Designing a nanobody against the protease Prp

One arginine, on a strand near the end of the target chain, meets four residues of the starting nanobody. The target is Prp, a ribosomal processing cysteine protease from Sediminispirochaeta. All structures and effects here are computed rather than measured, with each outcome resting on how a model rates the interface.

Target: MVTVVVSLDEAGIVREMTAEGHALGFAKGENPVCAAVTVLVRTYLRWIEIGGIESVEGEAPKSGVLYASVGKPCRERESLFQGASQFLLTGLSDLHETFPRQCSLRVKRFKE

Starting nanobody: EVQLVESGGGLVQAGGSLRLSCVASGITLSRPFVAWYRQPPGNERDWVATIVAEDPLYADSVKGRFTVSRDNAKNTLYLQMNSLEPEDTATYYCWDQFNNIWGQGTLVTVSS

The two are predicted to dock like this:
């Protein structure tokens, strides 16, 4: 089970993400659910950095853990980052629906 | 063509309750991008509540008094409003963030 927790601010922008665990029934390095989560999250973070928003990706002290936080965009770019957040959540939601025993998604409110 | 239609507003005394409905067509409300907003007279629209995936999220001003829920079979988002106060007086809207589409709104007036 890969557990993904996403924190949203009041504007609907993803401000924190945690992904933990392994999908059951796969060998290390052969986990397509983990790979899909990794691609979605890292693509989002890279895209945010291209847009000039500071993001922090924590090193995992052990395999199977990813943590990231994202700074708040300026007002002029808010709708762009809302769209990126929707894109990410759509992908994560689809993974949860497609692989419910291998991917869990929880969404909570980001508090400053 | 996306359409959102709010209903259930009206005049209620302080301490009372109302249940708002938002019926969607042209989109599926299981998506994480439809939310309740409200616009008090002479003020900007404020976020009220959203369900993202299976998790309800609330603005601090309404937490504990309002409950958001979704009926996917009826493609309807609900807002149960309890312990209403005069400051809850506003036009209540559904917003589809992805398409930037608002419903026409339903007026809630809370008298003292």
């Amino acid at each position: 089970m890969v557990t993904v927790v996403v924190s949203l601010d009041e504007a609907g922008i993803v401000r924190e993400m945690t992904a933990e665990g392994h999908a059951l029934g796969f060998a290390k390095g052969e986990n397509p659910v983990c790979a899909a989560v990794t691609v979605l999250v890292r693509t989002y973070l890279r895209w945010i950095e291209i847009g000039g928003i500071e993001s922090v990706e924590g090193e995992a002290p052990k395999s199977g853990v990813l943590y990231a936080s994202v700074g708040k965009p300026c007002r002029e770019r808010e709708s762009l980052f809302q769209g990126a957040s929707q894109f990410l959540l759509t992908g994560l939601s689809d993974l949860h629906e497609t692989f419910p025993r291998q991917c869990s998604l929880r969404v909570k409110r980001f508090k400053e | 063509e996306v359409q959102l239609v709010e209903s259930g507003g009206g005049l209620v005394q302080a301490g009372g309750s109302l249940r708002l409905s938002c019926v969607a067509s042209g989109i599926t409300l299981s998506r994480p991008f439809v939310a309740w907003y409200r616009q008090p007279p002479g003020n900007e629209r404020d976020w009220v509540a959203t369900i993202v995936a299976e998790d309800p999220l609330y603005a601090d001003s309404v937490k504990g008094r309002f409950t958001v829920s979704r009926d996917n079979a009826k493609n309807t988002l609900y807002l149960q409003m309890n312990s209403l106060e005069p400051e809850d007086t506003a036009t209540y809207y559904c917003w589809d963030q992805f398409n930037n589409i608002w419903g026409q709104g339903t007026l809630v007036t809370v008298s003292s």

Numbering is sequential along each chain, not by an antibody scheme. That arginine is the target's R109, contacted by the binder's W47, L57, Y58 and D60. Each step edits the binder and is compared with the baseline, the best design so far.

Step 1. What do F33T in CDR1 and V52L in CDR2 do? Prediction: the design binds far worse, with no reliable pose. In the baseline, F33 rests against the target's Q86, and V52 against its L8, L89 and V107. Losing the ring or crowding that hydrophobic patch could be responsible.

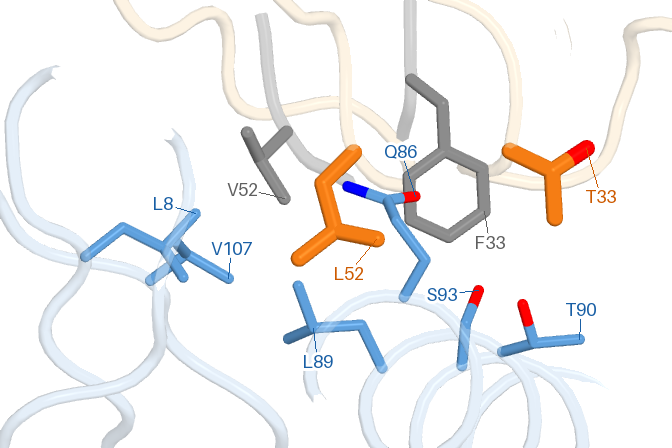
V52L and F33T near the target's L8, Q86, L89 and V107, with old side chains gray, new ones orange and target residues blue. Each close-up shows one of several predicted models, with close polar atoms joined by dashes; a bond that most other predictions lack is treated as absent in the text.

Step 2. How does D55T in CDR2 fare with Q97H in CDR3? Prediction: the modelled interaction gets much weaker, and its geometry is uncertain. Baseline D55 forms a salt bridge with the target's R106 and a hydrogen bond to its V107 backbone. Q97 hydrogen-bonds to the target's Q86 and A11 backbone. Both polar anchors change at once.

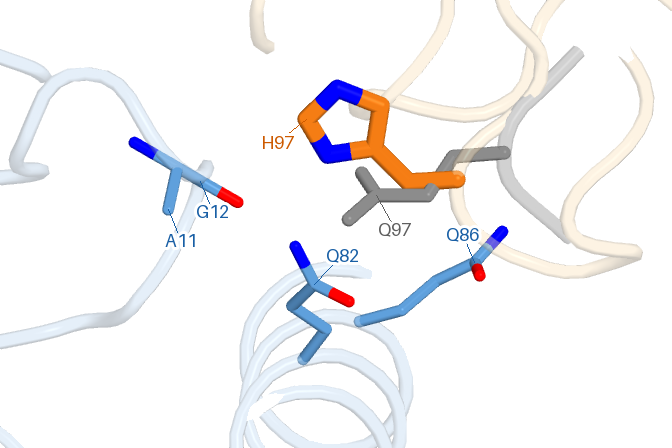
Q97H with the target's A11, G12, Q82 and Q86.

Step 3. What about F33L with D55W? Prediction: binding is far weaker, and no dependable complex emerges. The binder gives up the ring beside the target's Q86 and the charge paired with its R106. Either loss may matter, as may tryptophan's bulk.

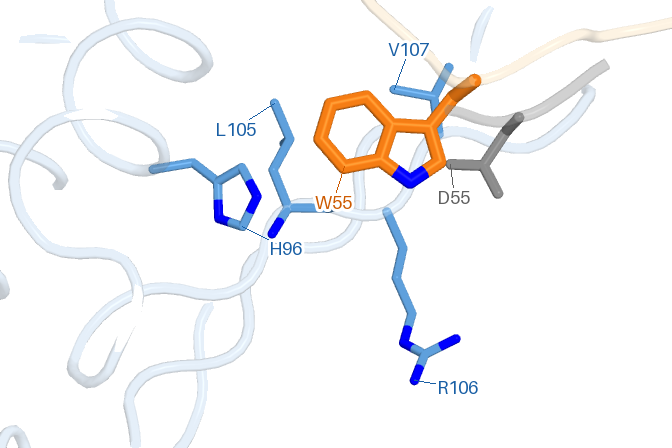
D55W with the target's L105, R106 and V107.

Step 4. What happens when V52L is paired with A59Q, also in CDR2? Prediction: the effect is strongly negative, leaving the pose unresolved. Baseline A59 only grazes the target's R109. V52L appears in two large setbacks, suggesting limited room beside the target's L8 and V107, though it is never tried alone.

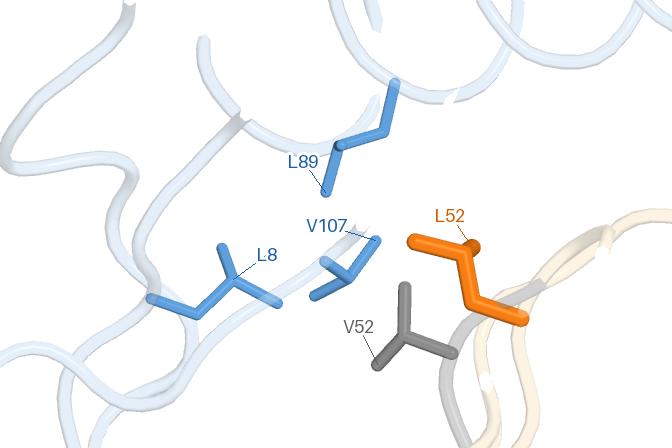
V52L with the target's L8, L89 and V107.

Step 5. What do P32R in CDR1 and N99L in CDR3 do? Prediction: the design binds better and becomes the baseline. Position 32 trades a slight contact with the target's L89 for one with Q86, and position 99 makes no lasting contact either way. Nearby, binder R31 gains salt bridges to the target's helical D94 and E97, while F33 shifts from Q86 to L8. Binder K63 also no longer sits near the target's like-charged K111. Removing proline may let CDR1 resettle, but the edits share the credit.

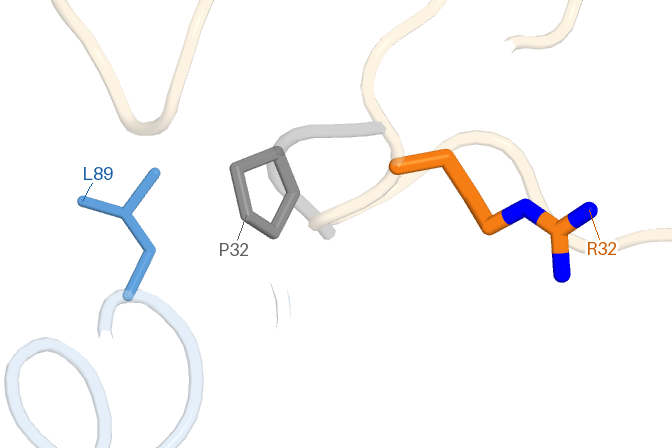
P32R with the target's L89.

Step 6. How does R31K fare? Prediction: binding is about unchanged, so the baseline stays. Lysine keeps the positive charge but loses the bridges to the target's D94 and E97, merely brushing Q86. Those bridges therefore seem dispensable, at least with lysine here.

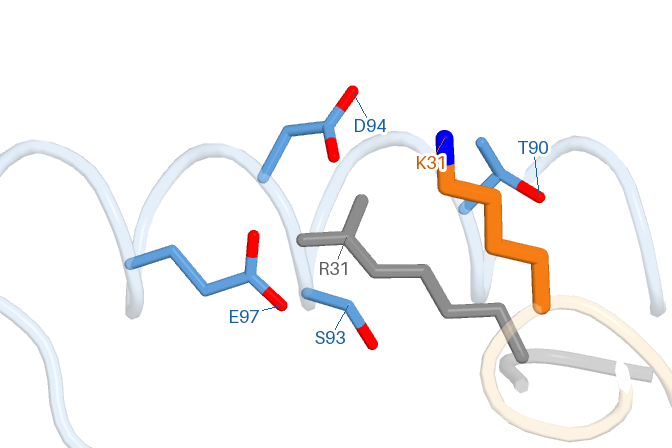
R31K with the target's T90, S93, D94 and E97.

Step 7. What follows from D55F with A59F? Prediction: the modelled interaction gets weaker. Binder F55 lies against the target's L105, R106 and V107 but loses aspartate's salt bridge and hydrogen bond. F59, like alanine, hardly reaches the target's R109. The added packing apparently does not replace the polar bonds.

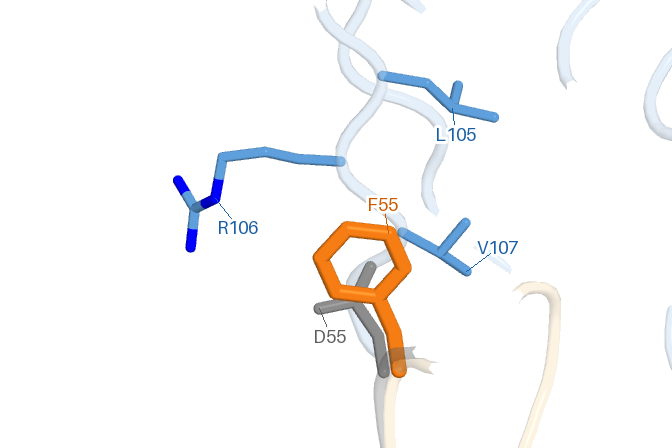
D55F with the target's L105, R106 and V107.

Step 8. And D55E with A59V? Prediction: the design binds far worse and cannot be placed with confidence. Glutamate keeps the charge but adds a carbon, perhaps spoiling the fit to the target's R106 and V107. Branched valine near the target's R109 could also be the cause.

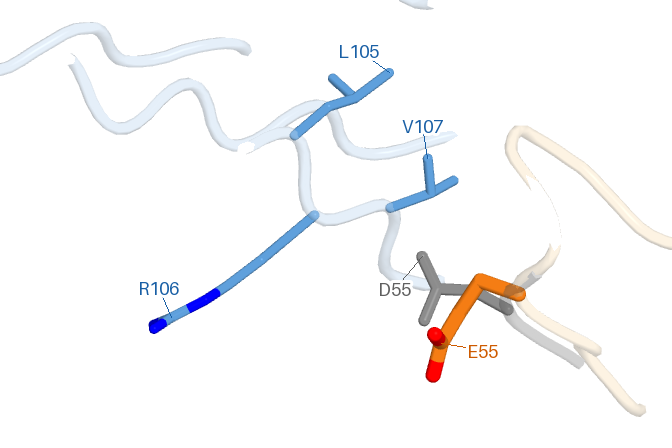
D55E with the target's L105, R106 and V107.

Step 9. What do R31N and Q97K do? Prediction: the effect is large and negative, with no trustworthy pose. Asparagine removes the charge facing the target's D94 and E97. Lysine replaces a glutamine that bonds to the target's A11 backbone and rests on its Q82. The two costs cannot be separated.

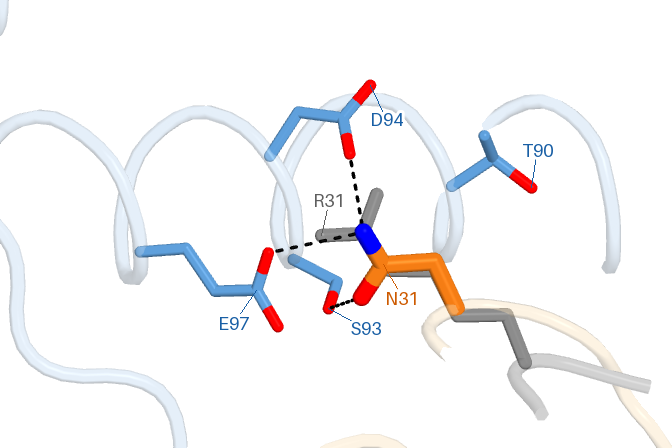
R31N with the target's T90, S93, D94 and E97.

Step 10. How does A53L in CDR2 fare? Prediction: binding is stronger, and the edit joins the baseline. Alanine has no consistent contact, whereas leucine reaches the target's helical S93 and strand residue L105. Binder F33 also gains contact with the target's E10. The longer hydrophobic side chain probably fills unused space between helix and strand.

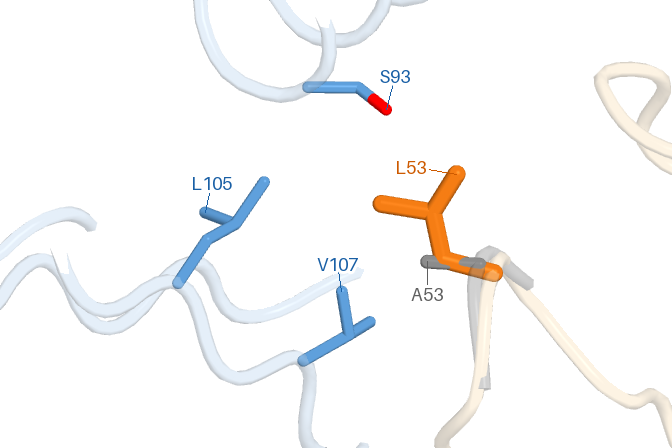
A53L with the target's S93, L105 and V107.

Step 11. What about F33L with D55K? Prediction: the design binds much worse, without a credible pose. Baseline F33 now covers the target's L8, E10, A11 and G12, a surface leucine may be too small to span. Lysine replaces the aspartate bonded to the target's V107 backbone and may be repelled by its R106.

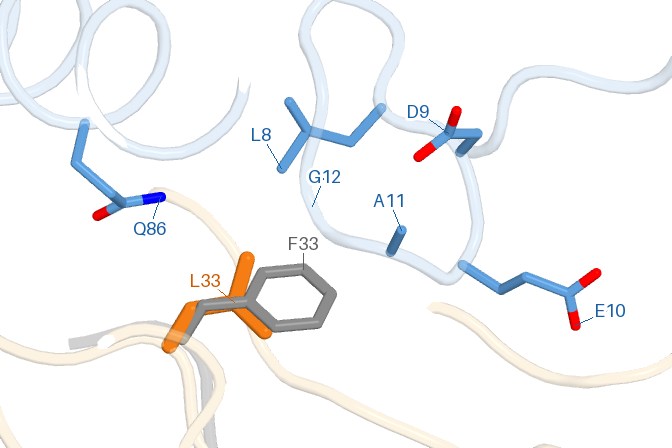
F33L, laid onto the earlier design's pose, with the target's L8, E10, A11 and G12.

Step 12. What happens with R31H and F33L? Prediction: the modelled interaction gets far weaker, and the placement is unreliable. Mostly neutral histidine is a poor salt-bridge partner for the target's D94 and E97, while leucine again removes the ring by its L8 to G12 stretch. Either could contribute.

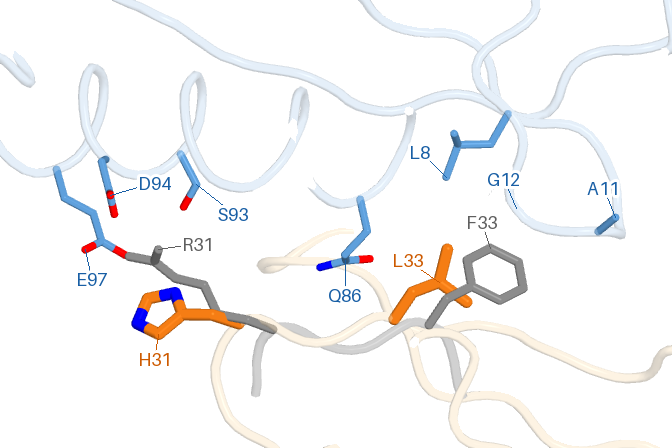
F33L and R31H with the target's L8, A11, D94 and E97.

Step 13. How does D55R fare with W95L in CDR3? Prediction: the effect is heavily negative, and the model settles on no pose. Arginine brings like charge toward the target's R106 and cannot accept hydrogen bonds as aspartate does. Baseline W95 only skims the target's E10, A11 and Q82, but may support neighboring binder residues.

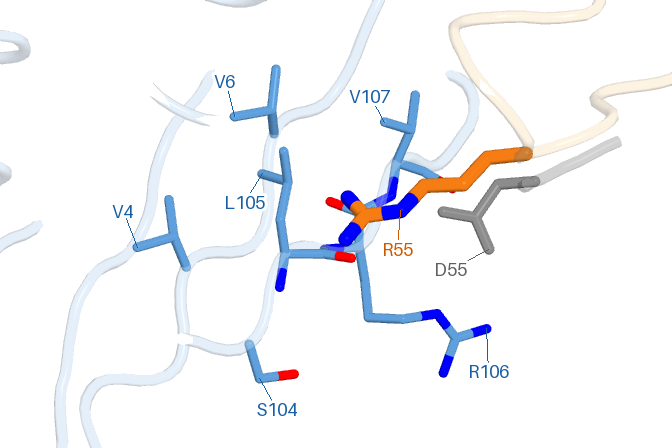
D55R, laid onto the earlier design's pose, with the target's L105, R106 and V107.

Step 14. What does F33I do alone? Prediction: the design binds worse. Isoleucine touches the target's L8 and L89 but loses E10, A11 and G12. Binder Q97 trades its backbone bond to the target's A11 for one to Q82 and packs against G12, while binder L57 reaches L8. These new contacts evidently fall short, suggesting that the loop favors a flat ring.

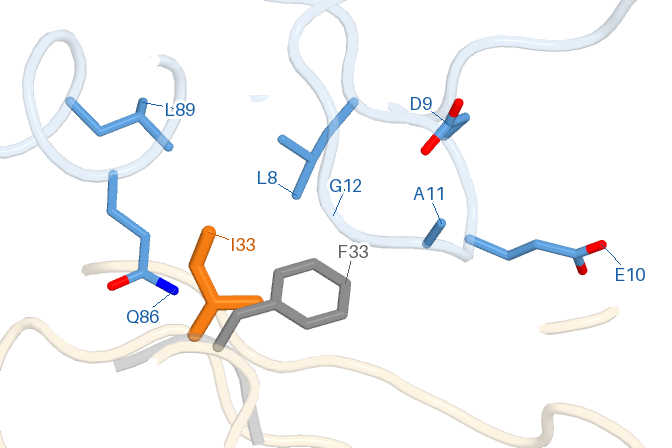
F33I with the target's L8, E10, A11, G12 and L89.

Step 15. What about W95Y with Q97H? Prediction: binding is far weaker. Y95 loses tryptophan's light contacts. H97 bonds to and packs against the target's A11, but loses glutamine's G12 backbone bond and Q82 contact. Binder F33 slips from the target's E10 and A11 toward Q86 and L89, and binder F98 meets Q86. A looser hold on the loop may explain the drop.

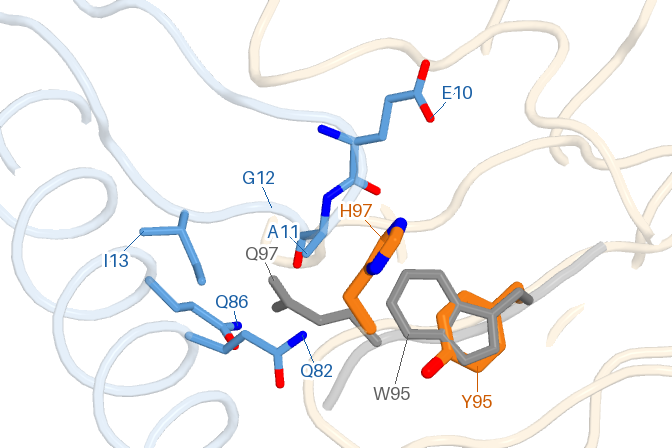
Q97H and W95Y with the target's E10, A11, G12 and Q82.

Step 16. What do R32G in CDR1 and Y58H in CDR2 do? Prediction: the design binds far worse, with its pose in doubt. Baseline R32 scarcely meets the target's Q86, and Y58 bonds to the target's R109 through backbone, which histidine retains. These contacts do not explain the result, though glycine may loosen CDR1.

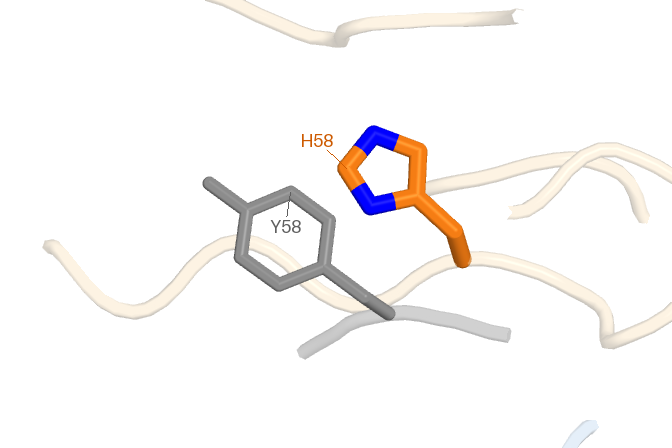
Y58H, with no target residue close enough to be drawn.

Step 17. How does F33Y fare with F98L in CDR3? Prediction: the modelled interaction gets stronger, and both edits are kept. Tyrosine still packs against the target's L8, E10 and G12, though not A11, and adds a hydrogen bond to the E10 backbone. L98 grazes the target's G83, where phenylalanine has no steady contact. The new hydroxyl is a plausible cause, but neither edit is isolated.

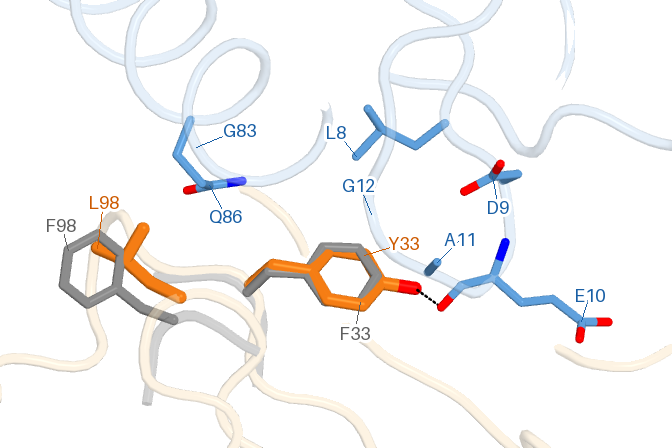
F33Y and F98L with the target's L8, E10, G12 and G83.

The best design carries P32R, F33Y, A53L, F98L and N99L. It is predicted to bind far better than the start, with a confidently modelled interface.

Final nanobody: EVQLVESGGGLVQAGGSLRLSCVASGITLSRRYVAWYRQPPGNERDWVATIVLEDPLYADSVKGRFTVSRDNAKNTLYLQMNSLEPEDTATYYCWDQLLNIWGQGTLVTVSS

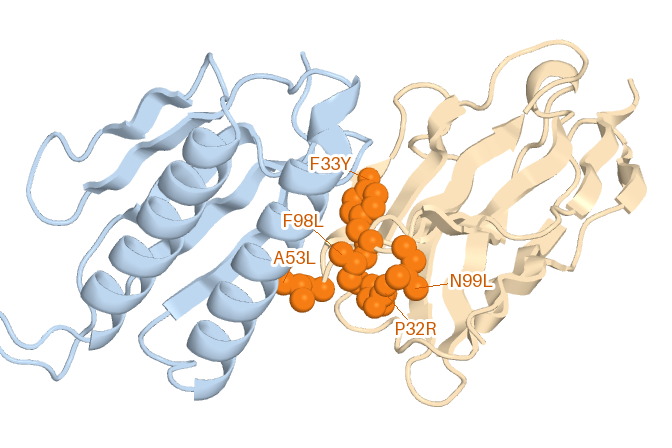
The whole final complex, target pale blue and binder pale orange, with side chains that differ from the start as orange spheres.

What does this target want? At its E10 to G12 loop, the predictions favor an aromatic ring at binder position 33, best as tyrosine alongside L98, with Q97 bonding to the backbone and W95 beside it. Along its L105 to R109 strand, they favor hydrophobic V52, L53 and L57, with the short, acidic D55 meeting the target's R106 and V107. Binder W47, Y58 and D60 hold the target's R109, and D60 also pairs with its K111. Opposite the target's D94 and E97, arginine and lysine serve about equally at binder position 31.

The predictions disfavor aliphatic residues at binder position 33, enlarging V52, removing the charge at 31, and replacing D55, W95 or Q97. Most of these warnings come from paired edits. Only F33I shows a predicted cost on its own, and only A53L a predicted gain.